A glutamine juts from a helix of the pre-mRNA-splicing factor ISY1 homolog, and our starting nanobody wraps framework and CDR3 side chains around it. The rest of the site runs along the target's helices, mixing greasy patches with lysines and arginines.

Target sequence: MPHSQERRPFLASECNELPKAEKWRRQIISEISKKVAQIQNAGLGEFKIRDLNDEINKLLREKGHWEVRIKELGGPDYRVRI

Starting nanobody: QVQLQESGGGLVQAGGSLRLSCAASGSSFGGNWMGWYRQAPGKQREFVAISYEDDPLYAGSVKGRFTISRDNAKNTVYLQMNSLEPEDTAVYYCNVNYRASLYWGQGTQVTVSA

Folding the sequences together gives this model.
């Protein structure tokens, strides 16, 4: 396994390279996808569903911060894309 | 409000293929997670595949055999199912996660005969 595996910064402002910011946005999307898949499985209790929703909402806010940063770095404006 | 309509189910021999479609209406399609789940008789609903911006995630039991794709211009998500096995027999539901609400289609039956 690689020794120097790069980790996503807590603050999007720490990232100054557009390709890296795009990579981090995609990583967050992948994390959200896993939780969305989990939340729709049968057999979850109310507490687990609320916990997953809270985690999804936190990740959606972080995705938003990275999207702002991507725009600052000259990338696409994902916040108006739909 | 979001409305979903699945199509493409049917009867197929083991080893065969089917392509399911799910058309979404009533909201913008982009920026949402869309997925497929299935429920066999007497069993609980289980995850099959999910996609956002063509970034797919699959259940281990279907990885390599099923492919999720989407056409945002048509507000449609697809599930290409290859190398079908009798264990894949189920009602297949598409869903969309929109504004913290989960919407389901009515389901389409897939039956795989030995």
């Amino acid at each position: 396994m690689p020794h120097s595996q790069e980790r996503r910064p807590f603050l999007a402002s720490e990232c100054n390279e557009l390709p890296k910011a795009e990579k981090w946005r995609r990583q967050i999307i992948s994390e959200i996808s896993k939780k969305v898949a989990q939340i729709q499985n049968a057999g979850l209790g109310e507490f687990k569903i609320r916990d997953l929703n809270d985690e999804i909402n936190k990740l959606l806010r972080e995705k938003g911060h990275w999207e702002v940063r991507i725009k600052e770095l000259g990338g696409p404006d994902y916040r108006v894309r739909i | 409000q979001v409305q979903l309509q699945e199509s493409g189910g049917g009867l197929v021999q083991a080893g065969g293929s089917l392509r399911l479609s799910c058309a979404a209406s009533g909201s913008s399609f982009g920026g949402n997670w869309m997925g497929w789940y299935r429920q066999a008789p007497g069993k609980q609903r289980e995850f099959v595949a999910i996609s956002y911006e063509d970034d797919p995630l699959y259940a281990g039991s279907v990885k390599g055999r099923f492919t999720i794709s989407r056409d945002n211009a048509k507000n449609t998500v697809y599930l290409q199912m290859n190398s079908l096995e009798p264990e894949d027999t189920a009602v297949y539901y598409c869903n969309v996660n929109y504004r913290a609400s989960l919407y389901w289609g009515q389901g389409t039956q897939v039956t795989v005969s030995a």

Structures and binding changes alike come from a computational model, with nothing measured. Numbering is sequential along each chain, not by an antibody scheme. Every mutation is in the nanobody, and each mutant is built on and compared with the current lead, initially the starting design.

## Mutant 1: Y52D and D55G

In CDR2, Y52 rests on the target's I29 and hydrogen-bonds to its K63, while D55 grazes target I29 and S30. We'd expect this mutant to bind far more weakly than the current lead. The model cannot place it reliably. Aspartate may be a poor substitute for a ring that covers an isoleucine.

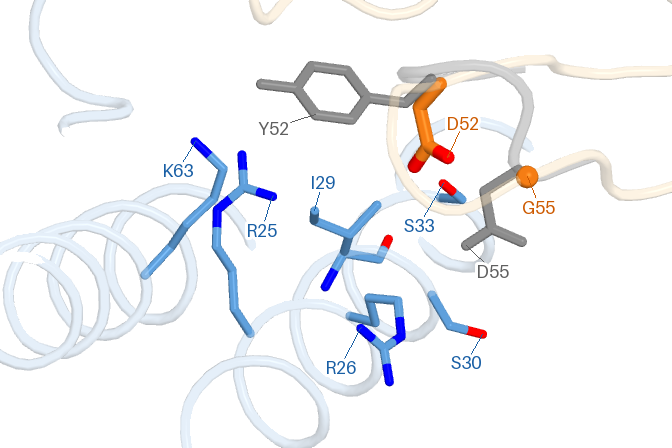
Y52D and D55G overlaid on the lead's pose near target I29, S30 and K63, with old side chains gray, new ones orange and target residues blue. The close-ups each come from a single predicted structure, whose polar contacts are dashed; the discussion ignores those that don't recur across predictions.

## Mutant 2: N95V and L102H

Both CDR3 residues meet that prominent target glutamine, Q40: N95 lightly, L102 more snugly. Per the model, the pair probably lowers affinity sharply. No dependable pose emerges, so we can only suspect that swapping polar and greasy character around Q40 spoils the fit.

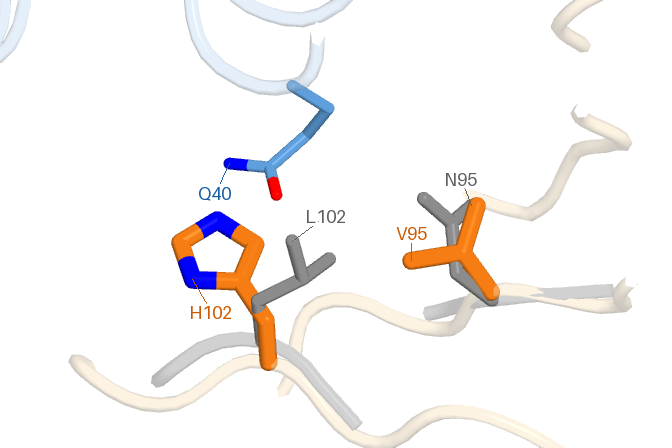
N95V and L102H overlaid on the lead's pose at target Q40.

## Mutant 3: W33V and I50W

W33 in CDR1 lies across the target's I32, S33, V36 and L60 and hydrogen-bonds to S33. I50 in CDR2 also leans on target V36. The predicted verdict is strongly destabilizing for binding. The docking is uncertain, but valine would cover much less of this patch, and a new tryptophan may crowd its edge.

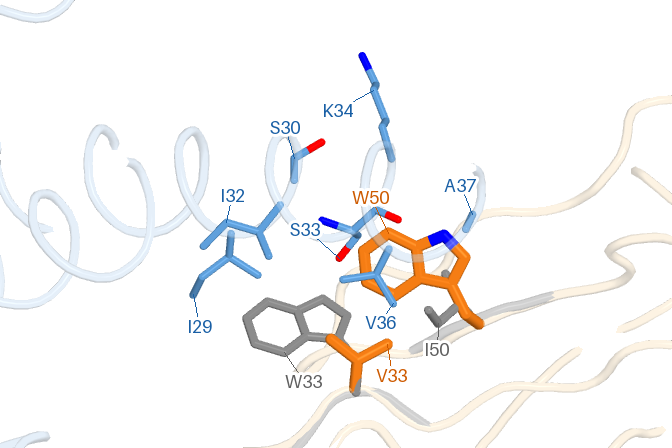
W33V and I50W overlaid on the lead's pose near target I32, S33 and V36.

## Mutant 4: L57F and N95Y

L57 in CDR2 sits against the target's K34, and N95 brushes its Q40. Relative to the current lead, predicted binding deteriorates badly. The model settles on no clear arrangement. Either aromatic ring could be too bulky for its spot.

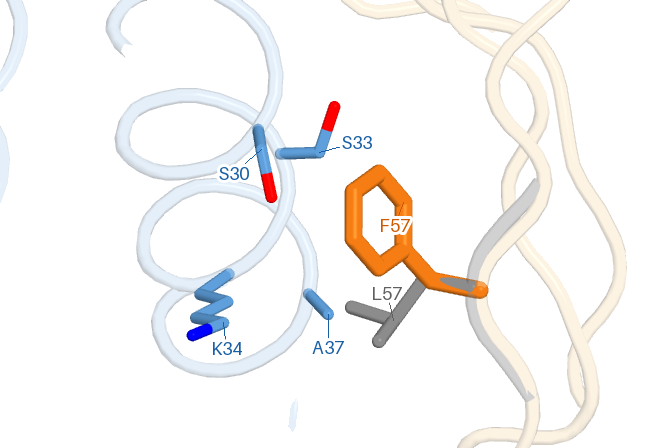
L57F overlaid on the lead's pose near target S33, K34 and A37.

## Mutant 5: W33F and I50Y

These mutations replace the two residues that share target V36. Together they are predicted to be unfavorable for binding. The pose is again unreliable. Phenylalanine keeps a ring but lacks the NH that tryptophan can offer target S33, and tyrosine may be too large at position 50.

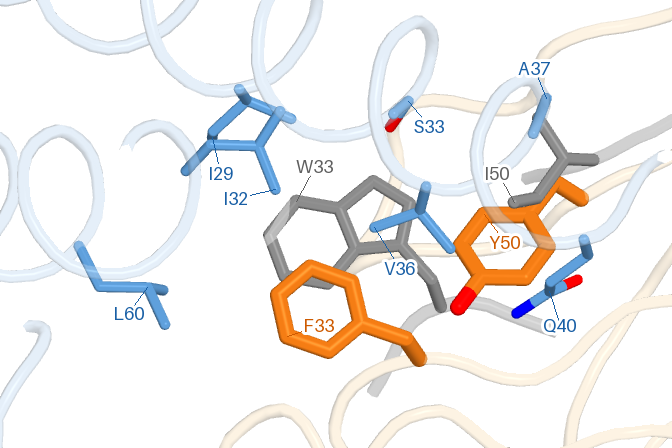
W33F and I50Y near target I32, S33, V36 and L60.

## Mutant 6: D55S and L57T

D55 skims the target's I29 and S30, and L57 lies along its K34. We'd expect much weaker binding from this mutant. With no trustworthy pose the cause is open, though short, polar threonine would cover less of the lysine's hydrocarbon stem.

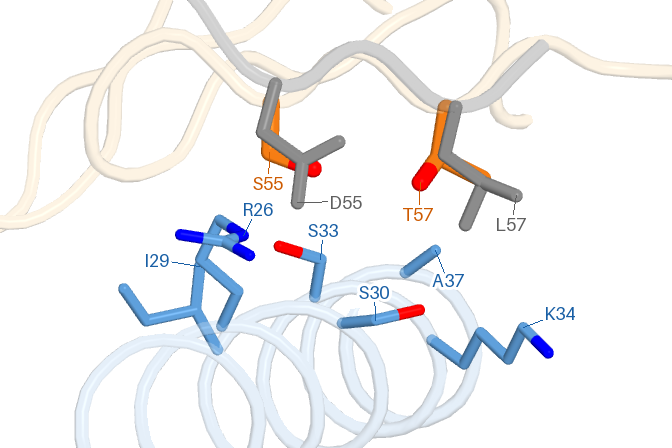
D55S and L57T near target I29, S30 and K34.

## Mutant 7: W33L and L102H

W33 spans the target patch from I32 to L60, and L102 flanks target Q40. The model suggests a steep drop in affinity, and it finds no convincing pose. Leucine lacks tryptophan's breadth and hydrogen bond, but L102H also appeared in mutant 2, so either mutation could be responsible.

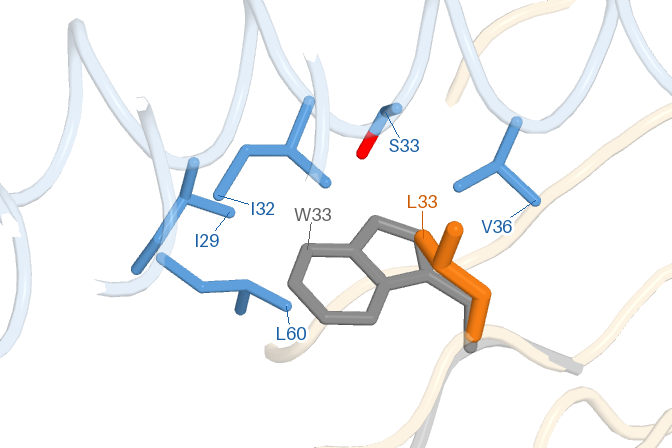
W33L overlaid on the lead's pose near target I32, S33, V36 and L60.

## Mutant 8: Y52V and N97V

Y52 contacts the target's I29 and K63, while N97 in CDR3 just reaches its V36. The computed verdict is destabilizing. No firm pose results. Being hydrophobic may not suffice at position 52, where valine lacks tyrosine's reach.

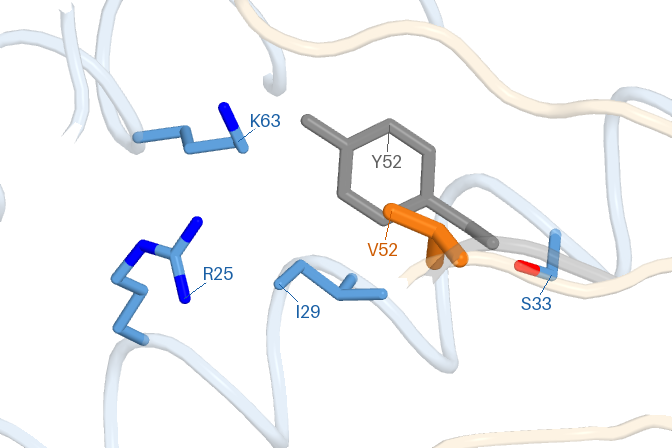
Y52V near target I29 and K63.

## Mutant 9: G31D and Y98R

Neither G31 in CDR1 nor Y98 in CDR3 makes lasting contact with the target. Against the current lead, predicted binding improves. D31 forms salt bridges with target K63 and R81, R98 grazes target I82, and N97 settles onto target V36. An acid beside two positive side chains is the likeliest explanation, though it is not tested alone. This mutant becomes the current lead.

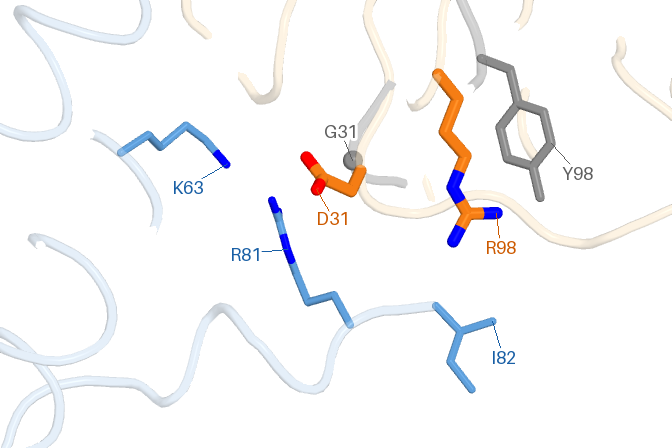
G31D and Y98R near target K63, R81 and I82.

## Mutant 10: G30L and E53D

G30 in CDR1 brushes the target's R81, and E53 in CDR2 forms salt bridges with its R25 and R81. The model finds the pair unfavorable for binding. L30 gains contact with target R81 and I82, but D53 keeps only the R81 bridge, perhaps being too short for both arginines. N97 also loses a hydrogen bond to target Q40, and D31 ends up near the target's like-charged E67.

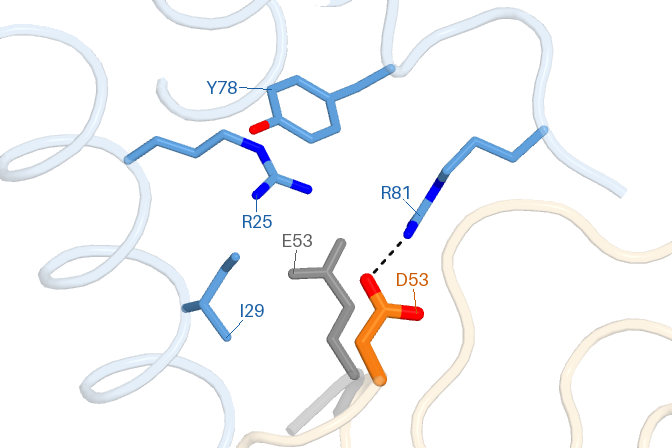
E53D near target R25, I29 and R81.

## Mutant 11: G30S and D55V

G30 has only a glancing contact with target R81, as does D55 with target I29 and S30. We'd expect stronger binding than the current lead's. The new serine makes no steady contact, but V55 nestles against target R26 and I29, suggesting that this spot suits a nonpolar side chain.

Elsewhere, E53 takes over the salt bridge to target K63 from D31, while drawing near target E67, and R99 gains a hydrogen bond to target N57. W33 lets go of target L60. Both mutations carry forward into the new lead.

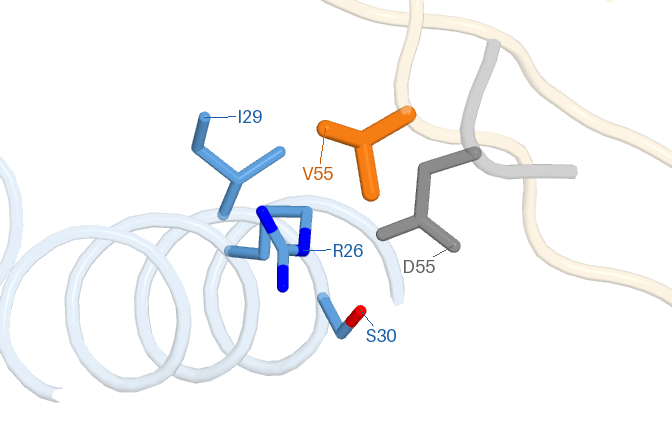
D55V near target R26, I29 and S30.

## Mutant 12: E53R and L102S

E53 now pairs with the target's R25, K63 and R81, and L102 still rests on its Q40. Per the model, affinity probably falls a long way. There is no credible pose to inspect, but arginine would bring positive charge into a positive cluster, and serine would leave Q40 less covered.

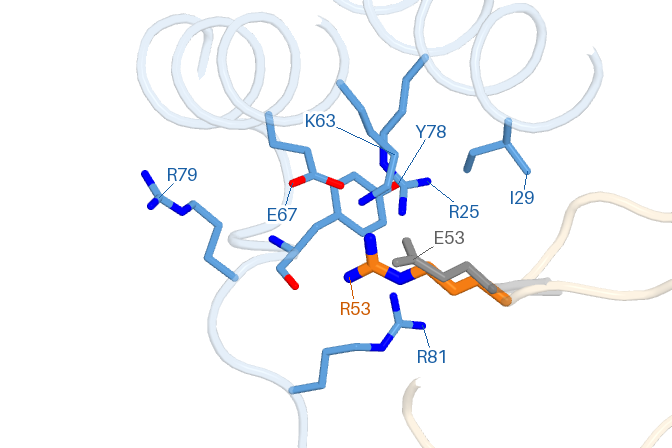
E53R overlaid on the lead's pose near target R25, K63, E67 and R81.

## Mutant 13: L57N and R99S

L57 touches the target's S33 and K34. R99 in CDR3 hydrogen-bonds to target N53 and N57 and lies against target I56. The predicted verdict is heavily destabilizing. The new asparagine still meets target K34 and adds a hydrogen bond to target S30, but S99 holds on to nothing, and N97 loses target Q40. Serine is probably too short to do the arginine's job.

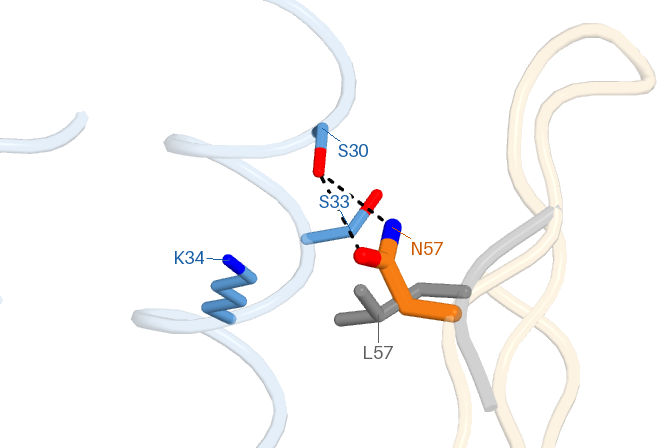
L57N near target S30, S33 and K34.

## Mutant 14: I50M and N95E

I50 only skims the target's S33, V36 and Q40, and N95 makes faint contact with Q40. Relative to the current lead, modelled binding improves. M50 lies against target S33 and A37, and E95 hydrogen-bonds to target Q40, although Y37 loses its bond to the backbone of target A37 and N97 slips off target V36. Flexible methionine may fit the helix surface better than branched isoleucine. This mutant takes over as the lead.

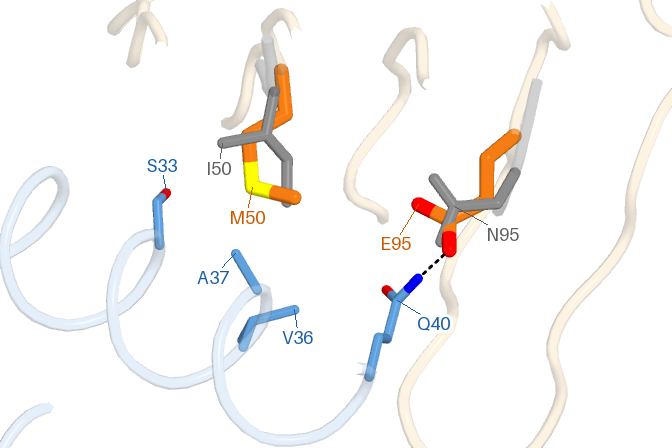
I50M and N95E near target S33, V36, A37 and Q40.

## Mutant 15: S28I and E95N

S28 in CDR1 has no steady target contact, while E95 hydrogen-bonds to target Q40. The pair is predicted to be roughly neutral for binding. I28 finds no partner, N95 also bonds to Q40, and Y37 and N97 recover the contacts just lost. Position 95 apparently needs no charge, which hints that M50 drove the previous gain. The lead stays.

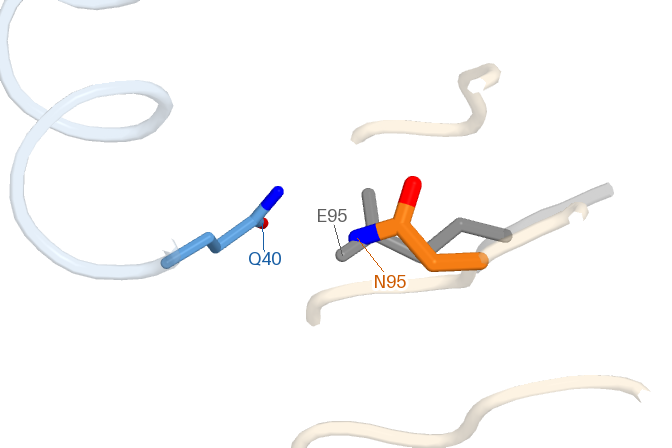
E95N beside target Q40.

## Mutant 16: V55I and A100G

V55 sits on the target's R26 and I29, and A100 in CDR3 makes no stable contact. We'd expect this mutant to bind more weakly than the current lead. I55 keeps the valine's partners and G100 touches nothing, but neighboring R99 loses target N53, I56 and N57. Glycine may loosen the loop that positions the arginine.

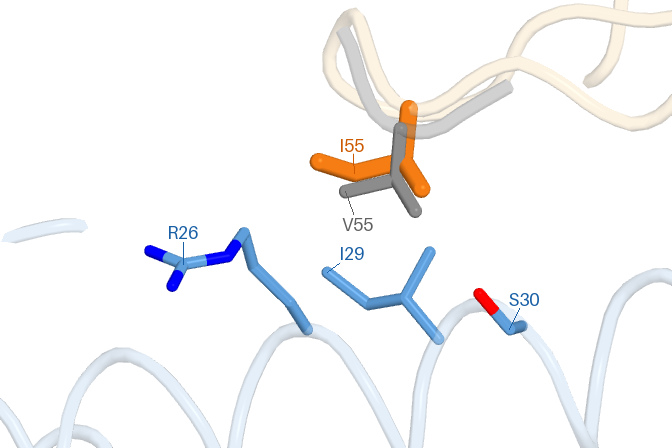
V55I near target R26, I29 and S30.

## Mutant 17: V55I and E95N

Here the outgoing residues are V55, against target R26 and I29, and E95, bonded to target Q40. The model suggests that affinity stays about the same. Both replacements keep those contacts. M50 gains target V36, while E53 loses target I29 and K63. Isoleucine seems tolerated at 55, which points toward A100G as the trouble in mutant 16. The lead is unchanged.

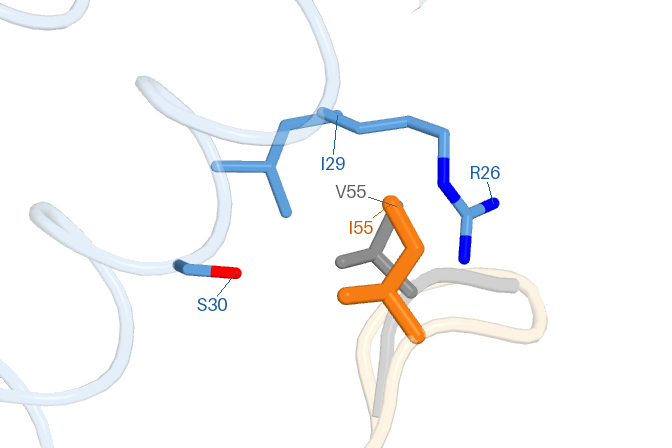
V55I beside target R26, I29 and S30.

## Mutant 18: V55I and S101Q

V55 touches the target's R26 and I29, whereas S101 in CDR3 has no regular partner. The computed verdict is severely destabilizing. I55 sits as before and Q101 makes no steady contact, yet R99 again comes away from target N53, I56 and N57. Since V55I was tolerated in mutant 17, the glutamine probably disturbs the loop.

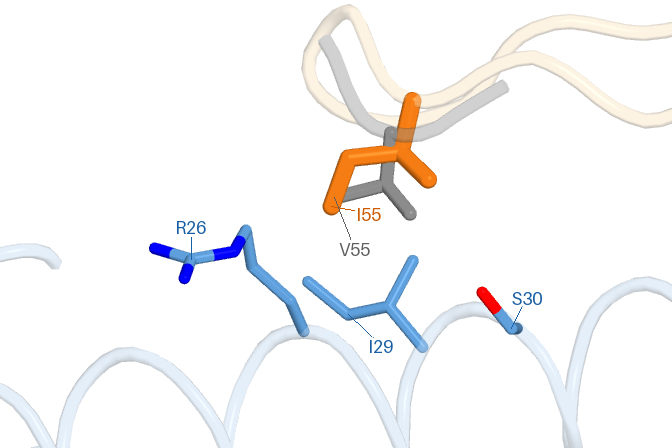
V55I with target R26, I29 and S30.

## Mutant 19: Y52G and E53R

Y52 covers the target's I29, and E53 bridges its R25, K63 and R81. Compared with the current lead, predicted binding deteriorates dramatically. The model cannot dock this mutant with confidence. Removing the ring and reversing the charge could each do harm.

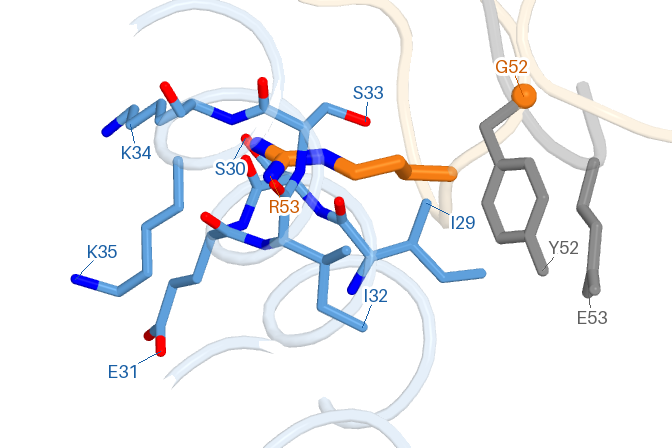
Y52G and E53R overlaid on the lead's pose near target I29, S30 and S33.

## The resulting design

The best design overall is mutant 14, carrying G30S, G31D, I50M, D55V, N95E and Y98R. It is predicted to bind far better than the starting nanobody, with moderate confidence in the modelled interface.

Final sequence: QVQLQESGGGLVQAGGSLRLSCAASGSSFSDNWMGWYRQAPGKQREFVAMSYEDVPLYAGSVKGRFTISRDNAKNTVYLQMNSLEPEDTAVYYCEVNRRASLYWGQGTQVTVSA

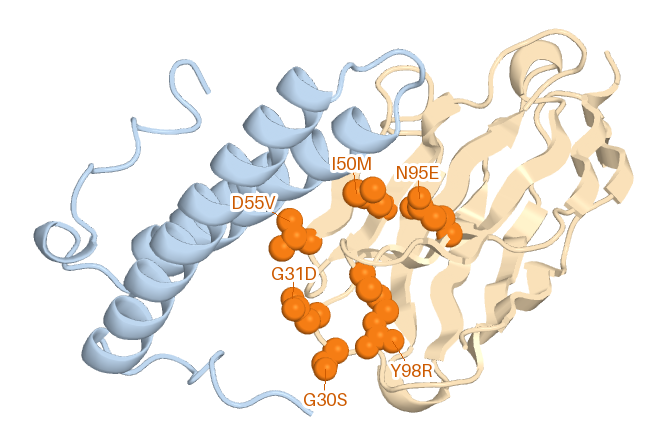
The final complex, with the target pale blue, the nanobody pale orange and side chains that differ from the start as orange spheres.

## What this target wants

Mutations came in pairs, so individual preferences are inferences. Along the target helix from R26 to A37, the predictions favor a fitted, largely nonpolar surface on the binder: tryptophan at 33, methionine at 50, tyrosine at 52, valine or isoleucine at 55, and leucine at 57.

They favor acids facing the target's R25, K63 and R81, with aspartate at binder position 31 and the longer glutamate at 53. Around target Q40, they favor hydrogen-bonding partners (Y37, N97, and glutamate or asparagine at 95), backed by L102. Binder R99 supplies the reach to target N53, I56 and N57.

The predictions argue against shrinking W33 or Y52, putting aromatic rings at 50, or placing a positive charge at 53. They also favor leaving A100 and S101 alone: neither holds the target itself, but mutants that change them lose the contacts made by R99.